User: An exposed cysteine sits in a loop of this target, a Flavobacteriales glutathione peroxidase. How do mutations in a 79-residue minibinder affect its fit there?

Target: MNQSPQVLVIIQNPLKSELPTQSFYEIEINDINGDKIDLYNFRGKHILVVNVATQCGLRKQYHALQKLHMNHLKNLQVIGVPCNQFLNQEPGTNQEISDVCKDKYDISFLLTEKINVKGREMHPMYKWLTDKEINGRLTSEVIWNFQKYLLGQNGSLIDYFYPLTSPNSKKILQYIE

Starting binder: DWFEALDDERLRSLAERLRARADRIPELDPEIERFIENASSADVAKFIAYFGYELGQEDEPSDFQEALFFRLIRLYGRR

The predicted pose of the binder on its target:
């Protein structure tokens, strides 16, 4: 829990339990090519999970995410999660999304298959990230494209950051540098 | 590209005006409040997209700017 006074607009209420009821590493999800991601491969690294959209006005954050990825290859895994739920700004197929990310933004960090990140049909990964009864730490709602979730080296949820927070913000870097 | 296809100078100008004031003023400009109350959901969505773009430039937005963006998204979601 952040010890900051009421000056910060983000309010986080700790639960009586700090342990997740399900391991983040056990969540099943495919990459953008349809291959299963083994999340256990990222043990020992921080993980930054970010819902993304190639046609969003915030899409220059792809460059910031790529820079973050390249600067922290040994200790951070960036996972981009394509999602079409915010103004239909990611309408393409997984292949079209992959092509745009590679060709326009030179992305080399991991991209998942396109999923829902809010609502009744949200993917189990985002059920985990947004429900403190599952992740043991924080309840939240994804409000727009480019919202960030930071996990620790043991797969625990550390914090989340609103869409406008830069991937290279001190708010995030303080945990991984 | 959804964002590149936006071509509404009036809504872009309105978003730029809000961005210019968003770090100092805790309330919306009356013109913008009337817009949010009266415009179509499509136009409000375009406005929010332009405002997000303005806030998302190179500088780190203030906590106040983030809270205002969040408030607009919540208001849009209730329509």

Reply: That cysteine is the target's Cys56. Every structure and outcome here is a model's prediction, with nothing measured in the lab.

User: Mutations are always the binder's, and the residues they touch the target's. Round one is Tyr53Glu + Phe70Ile. Tyr53 rests on Gly57, and Phe70 on Ile143. Could this weaken the interaction?

Reply: Unlikely; predicted binding stays similar, and the starting design stands. The binder shifts: Glu53 grazes Lys60, Ile70 touches Ile143 and Tyr162, and Asp1 loses Gln55 and Arg59. Gains and losses may cancel.

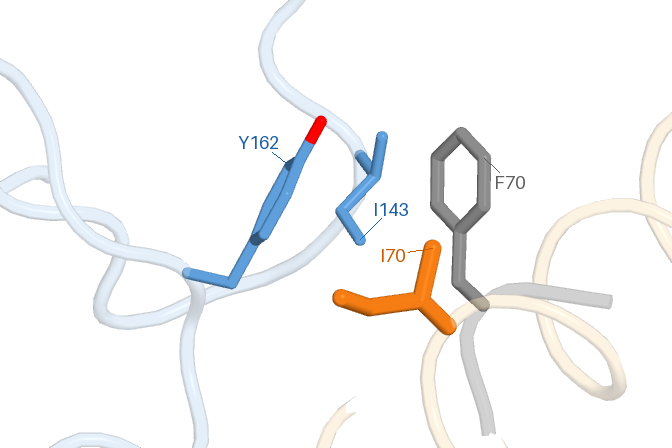
Phe70Ile is shown beside Ile143 and Tyr162, with the old side chain gray, the new one orange and target residues blue. Each close-up shows one of several predicted models, with close polar atoms joined by dashes; a bond that most other predictions lack is treated as absent in the text.

User: Asp1Glu + Glu4Asp + Glu66Lys + Arg74Lys. Asp1 touches Gln55 and, like Glu4, pairs with Arg59. Glu66 meets Leu164, Thr165 and Lys171; Arg74 has no steady partner. I claim this binds better. Do you agree?

Reply: I disagree; predicted binding is far worse, with no reliable placement. Lys66 may repel Lys171, though the other mutations could contribute.

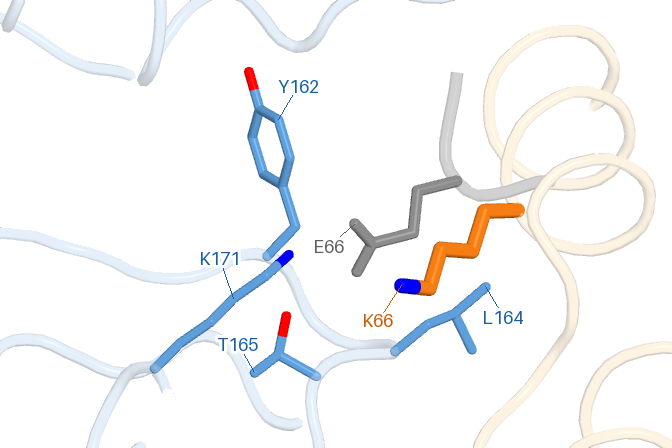
Glu66Lys is shown with Leu164, Thr165 and Lys171.

User: Phe3Met + Tyr53Phe + Glu66Met. Phe3's backbone bonds to Gln55, both rings rest on Gly57, and Glu66 pairs with Lys171. Does this strengthen, weaken or preserve binding?

Reply: It weakens it greatly, by this estimate, and the binder's position becomes uncertain. Methionine cannot form Glu66's salt bridge, one possible cause.

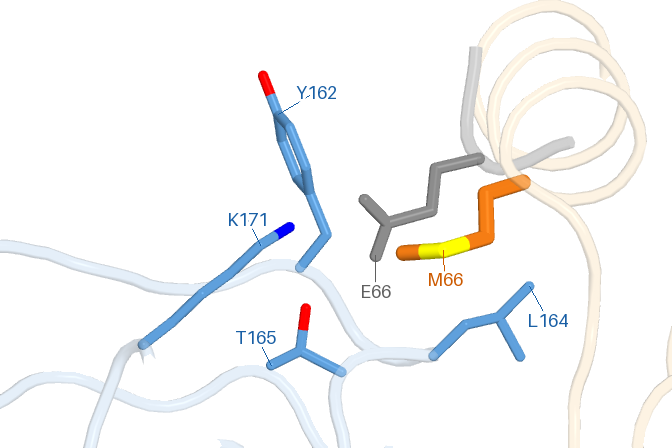
Glu66Met is shown with Leu164, Thr165 and Lys171.

User: Leu11Ile + Glu37Ala + Gly52Glu. The first two lack steady contacts, and Gly52, in helix 3, brushes Leu58 and Leu164. Could this weaken binding?

Reply: Unlikely; it is predicted to strengthen it, and becomes the best design so far. Glu52 lies against Cys56 and Gly57, hydrogen bonding to Gln89, Trp144 and Gly57's backbone. A carboxylate suits these hydrogen-bond donors, so it plausibly drives the gain, although it is not tested alone.

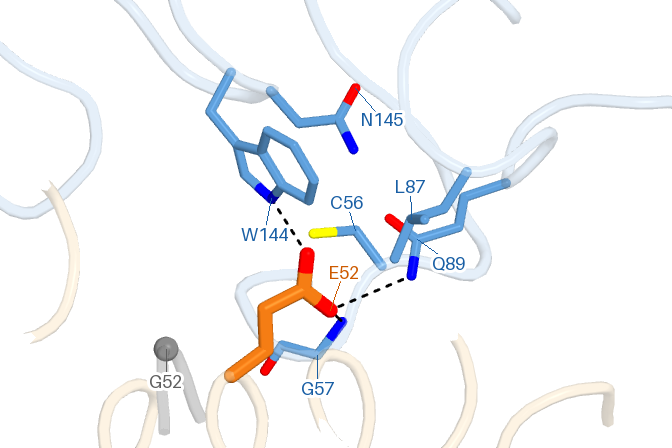
Gly52Glu is shown with Cys56, Gly57, Gln89 and Trp144.

User: Glu52Phe + Glu66Met. Glu52 makes those hydrogen bonds, and Glu66 now just leans on Leu164. Suppose I call this a better binder?

Reply: I disagree; it is predicted to be worse. The binder moves, with Phe52 against Trp144 and Met66 against Tyr162 and Leu164. Extra packing probably cannot repay the lost hydrogen bonds.

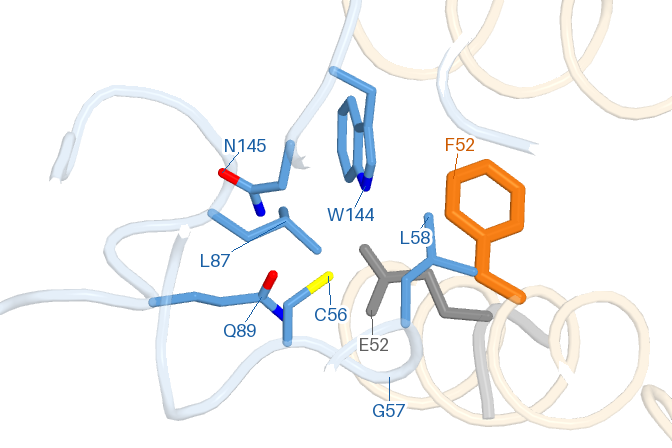
Glu52Phe is shown with Cys56, Gly57, Gln89 and Trp144.

User: Phe3Met + Tyr53Pro. Phe3 now lies against Arg59, and Tyr53 against Gly57. What is your best estimate?

Reply: Much weaker binding, by this estimate, without a convincing docked position. Proline lacks a backbone NH and may distort helix 3 right beside Glu52.

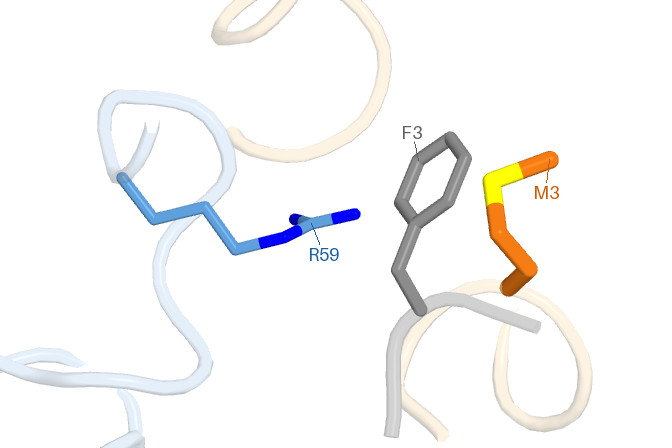
Phe3Met is shown beside Arg59.

User: Trp2Thr + Ile48Asn + Pro61Tyr + Glu66Phe. Trp2 touches Gln55, Ile48 meets Leu87 and Trp144, and Pro61 and Glu66 contact Leu164. Could these weaken the interaction?

Reply: Yes, severely in the prediction, which leaves the complex poorly defined. Polar Asn48 may suit its hydrophobic partners badly, and the new rings may crowd Leu164.

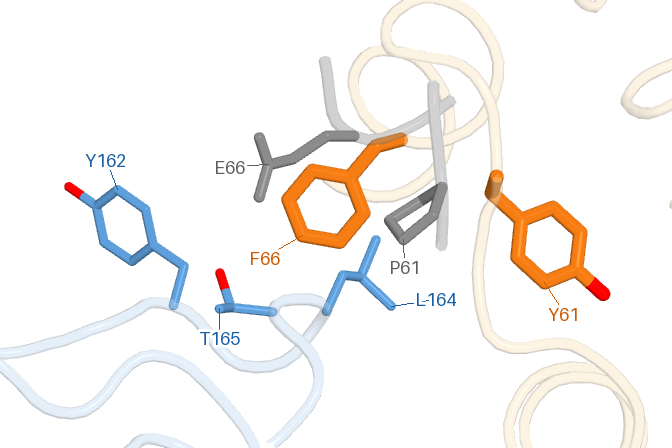
Glu66Phe + Pro61Tyr is overlaid on the earlier pose, near Tyr162, Leu164 and Thr165.

User: Leu55Trp + Glu60Thr. Leu55 sits against Leu164, while Glu60 skims Ser166 and Ser169. My claim is that this binds better.

Reply: I disagree; computed binding is far worse. Trp55 still meets Leu164, and Thr60 has no lasting contact. Salt bridges to Lys60 and Lys171 appear, but Asp1 loses Arg59 and Ile48 loses Leu87. Tryptophan may be too bulky here.

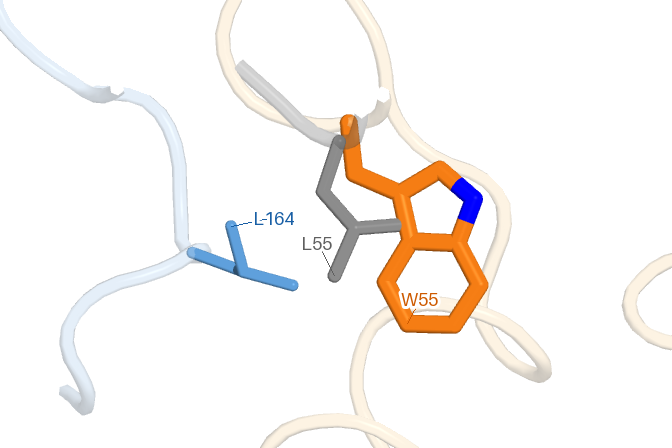
Leu55Trp is shown beside Leu164.

User: Ala5Gly + Glu9Pro + Ala49Leu + Phe70Ile. Ala5 and Glu9 lack steady partners, Ala49 grazes Leu87 and Gln89, and Phe70 now covers Ile143 and Tyr162. Stronger, weaker or unchanged?

Reply: Stronger, by this estimate, making it the best design so far. Leu49 settles against Leu87 and Gln89, and Ile70 keeps both partners. Leucine plausibly fills space that alanine leaves empty, though the credit cannot be divided.

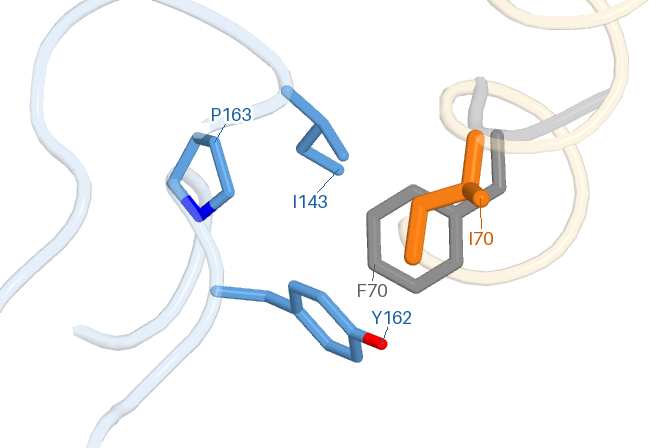
Phe70Ile is shown with Ile143, Tyr162 and Pro163.

User: Asp63Arg + Ile70Leu. Asp63, in helix 4, forms a salt bridge with Lys171, and Ile70 contacts Ile143 and Tyr162. Might binding weaken?

Reply: Yes, the predicted loss is large. Leu70 retains both partners, but Arg63 finds none. Replacing an acid with a positive charge near Lys171 is the likelier problem.

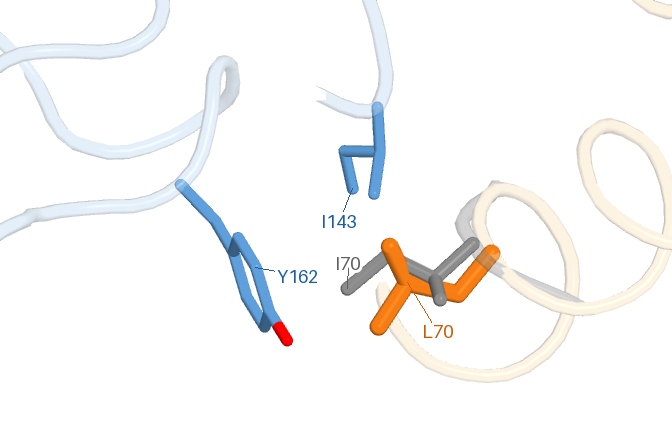
Ile70Leu is shown with Ile143 and Tyr162.

User: Glu52Leu + Tyr76Ser. Glu52 bonds to Gly57, Gln89 and Trp144, and Tyr76 rests on Leu87. Would you agree that this binds better?

Reply: No; it is predicted to be far worse, with no dependable binding arrangement. Leucine's side chain cannot accept hydrogen bonds, and serine is probably too small to cover Leu87.

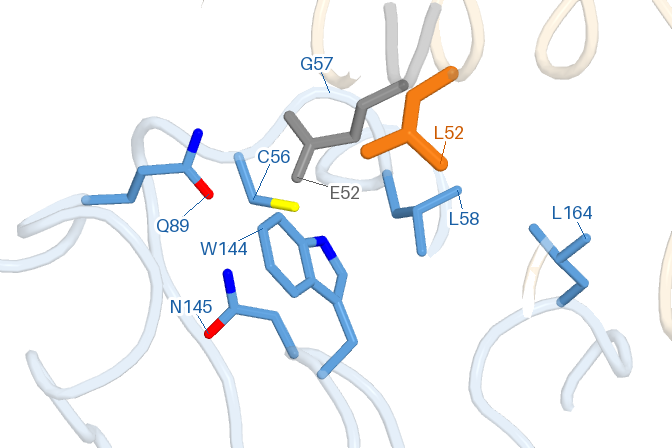
Glu52Leu is shown with Cys56, Gly57, Gln89 and Trp144.

User: Glu52Asp + Tyr53Glu + Phe69His + Ile70Thr. Glu52 has those same bonds, Tyr53 brushes Gly57 and Arg59, Phe69 spans Trp144 and Leu164, and Ile70 meets Ile143 and Tyr162. Which way does binding go?

Reply: It weakens, by this estimate. Asp52 keeps only the hydrogen bond to Trp144, and His69 loses that tryptophan. Thr70 retains its partners, and Glu53 pairs with Arg59. Aspartate seems to have the charge but not the reach.

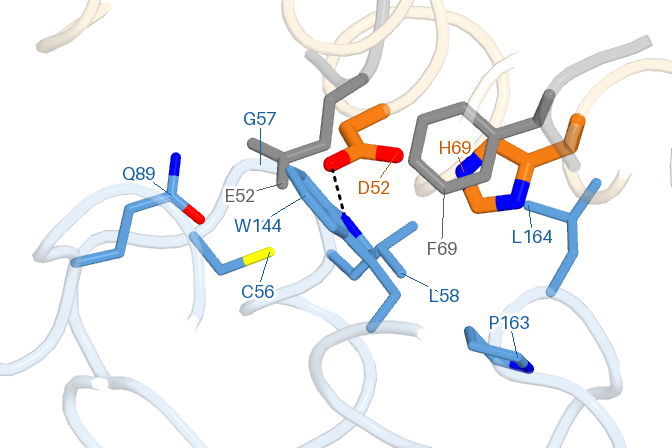
Glu52Asp + Phe69His is shown with Gly57, Gln89, Trp144 and Leu164.

User: Asp59Gln + Pro61Val + Ile70Phe + Tyr76Arg. Asp59 skims Ser166, Pro61 touches Leu164, Ile70 meets Ile143 and Tyr162, and Tyr76 covers Leu87. Could this weaken the interaction?

Reply: Yes, it is expected to weaken it greatly. Val61 stays on Leu164, but Gln59 has no steady contact, Phe70 misses Tyr162, and Arg76 only grazes Leu87. Thinner hydrophobic packing may be responsible.

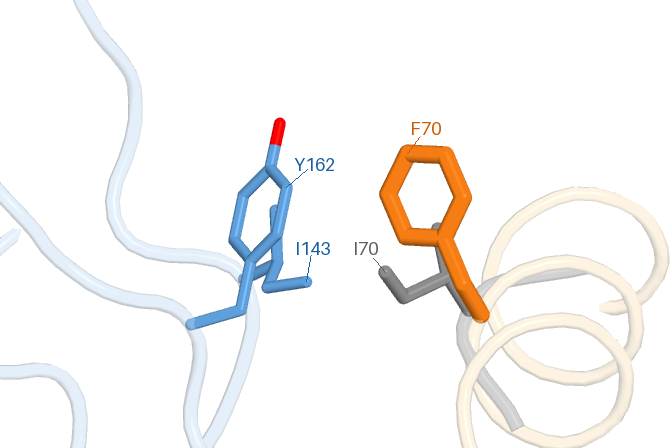
Ile70Phe is shown with Ile143 and Tyr162.

User: Ile48Leu + Phe64Glu. Ile48 lies against Trp144, while Phe64 has no regular partner. I claim this binds better. Agree or disagree?

Reply: I agree; predicted binding improves, and this becomes the best design so far. Leu48 still meets Trp144 and Glu64 holds nothing on the target, so the contacts do not explain the gain. Both residues favor helices, which might help.

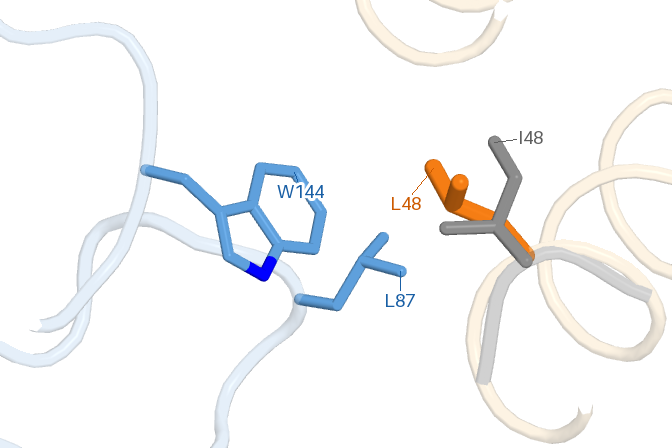
Ile48Leu is shown with Leu87 and Trp144.

User: Leu28Lys + Arg79Lys. Both are loop residues without steady target contacts. Is binding strengthened, weakened or preserved?

Reply: Weakened, by this estimate. Neither lysine engages the target, yet Glu52 loses Cys56, Asp63 loses Lys171 and Glu66 loses Tyr162. The effect seems indirect, and its cause is unclear.

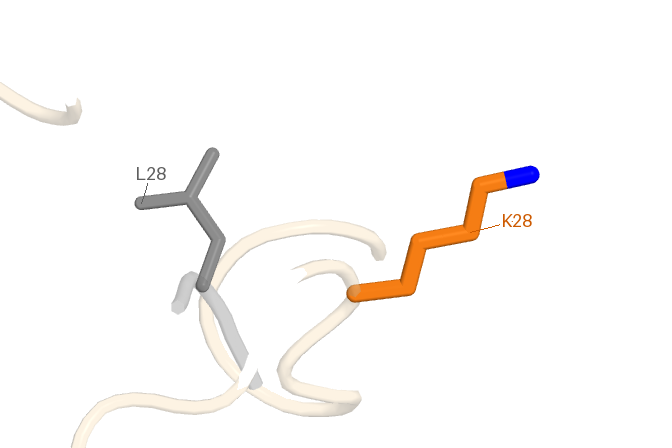
Leu28Lys is shown with the old binder overlaid on the new pose and no target residue close enough to draw.

User: Leu49Arg + Gln57Arg + Phe69Asn + Tyr76Asp. Leu49 touches Leu87 and Gln89, Gln57 hydrogen bonds to Lys60, Phe69 spans Trp144 and Leu164, and Tyr76 meets Leu87. Could binding suffer?

Reply: Yes, heavily in the model, which cannot place the binder with confidence. Polar or charged groups probably spoil the hydrophobic face, and Arg57 may repel Lys60.

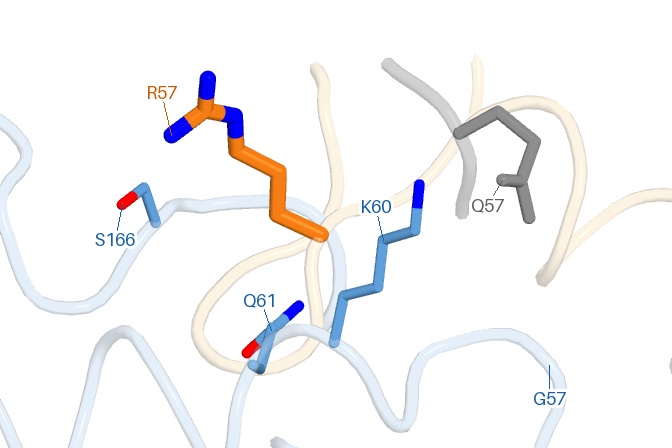
Gln57Arg is overlaid on the earlier pose, near Gly57, Lys60, Gln61 and Ser166.

User: Leu48Glu + Leu49Pro + Pro61Ala + Glu66Ala. The leucines cover Trp144, Leu87 and Gln89. Pro61 touches Leu164; Glu66 meets Tyr162 and Leu164 and bonds to the latter's backbone. Say I claim an improvement?

Reply: I disagree; predicted binding is far worse, and no clear complex emerges. Glu48 may bury a charge, Pro49 may kink helix 3, and the alanines offer less surface.

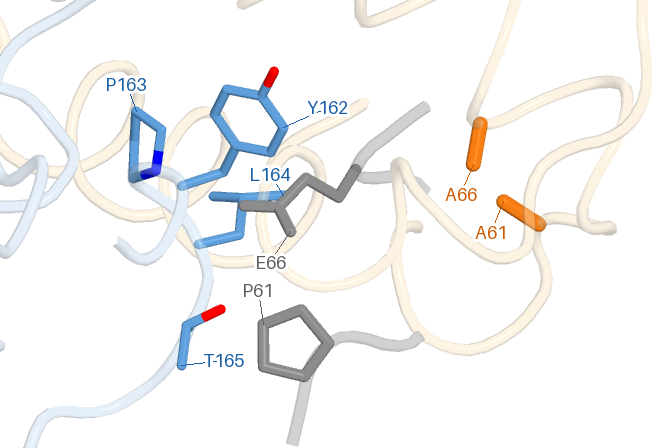
Glu66Ala + Pro61Ala is overlaid on the earlier pose, near Tyr162, Pro163, Leu164 and Thr165.

User: Ala22Pro + Tyr53Glu + Glu54Ala. Tyr53 lightly touches Gly57 and Arg59; the others lack steady contacts. What do you estimate?

Reply: Weaker predicted binding. Glu53 pairs with Arg59, but Asp63 loses Lys171, and Glu66 loses Tyr162 and its bond to Leu164's backbone. Pro22 may disturb helix 1, although it and Ala54 stay off the interface.

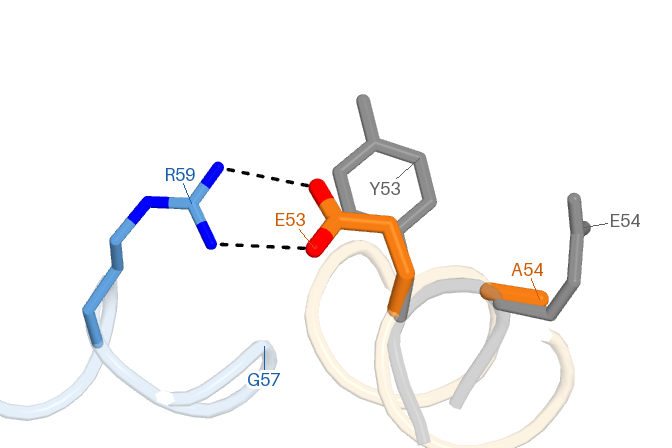
Tyr53Glu + Glu54Ala is shown with Gly57 and Arg59.

User: Which design is best overall?

Reply: The one from round fourteen, which also carries the mutations of rounds four and nine. It is predicted to bind far better than the start, with a confidently modelled interface.

Final binder: DWFEGLDDPRIRSLAERLRARADRIPELDPEIERFIANASSADVAKFLLYFEYELGQEDEPSDEQEALFIRLIRLYGRR

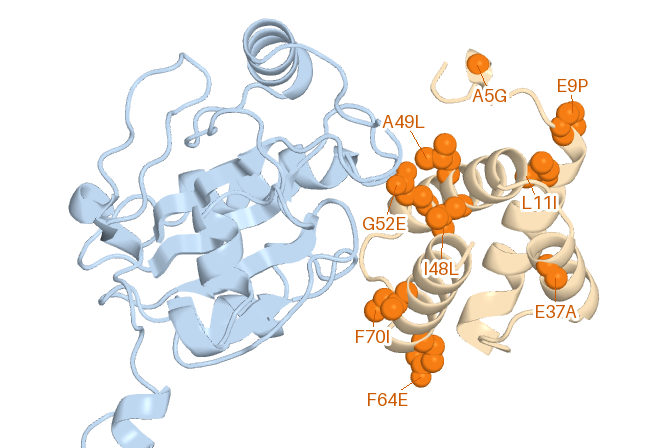
The final complex shows the target in pale blue, the binder in pale orange and the side chains that differ from the start as orange spheres.

User: What does this target want from a binder?

Reply: The predictions favor glutamate at binder position 52, reaching beside the target's Cys56 to hydrogen bond with Gly57, Gln89 and Trp144. Around it they favor hydrophobic side chains: Leu48, Phe69 and Ile73 on Trp144; Ala45, Leu49 and Tyr76 on Leu87; Leu55, Pro61 and Phe69 on Leu164; and Ile70 on Ile143 and Tyr162. At the polar edge, the binder's Gln57 meets Lys60, Asp63 pairs with Lys171, and Glu66 bonds to Leu164's backbone.

They disfavor shorter or nonpolar residues at 52, polar ones on the hydrophobic face, extra bulk against Leu164, positive charges near the target's lysines, and prolines within helix 3. An added salt bridge to Arg59 brings no evident benefit. Every round changes several residues, so these preferences remain inferences.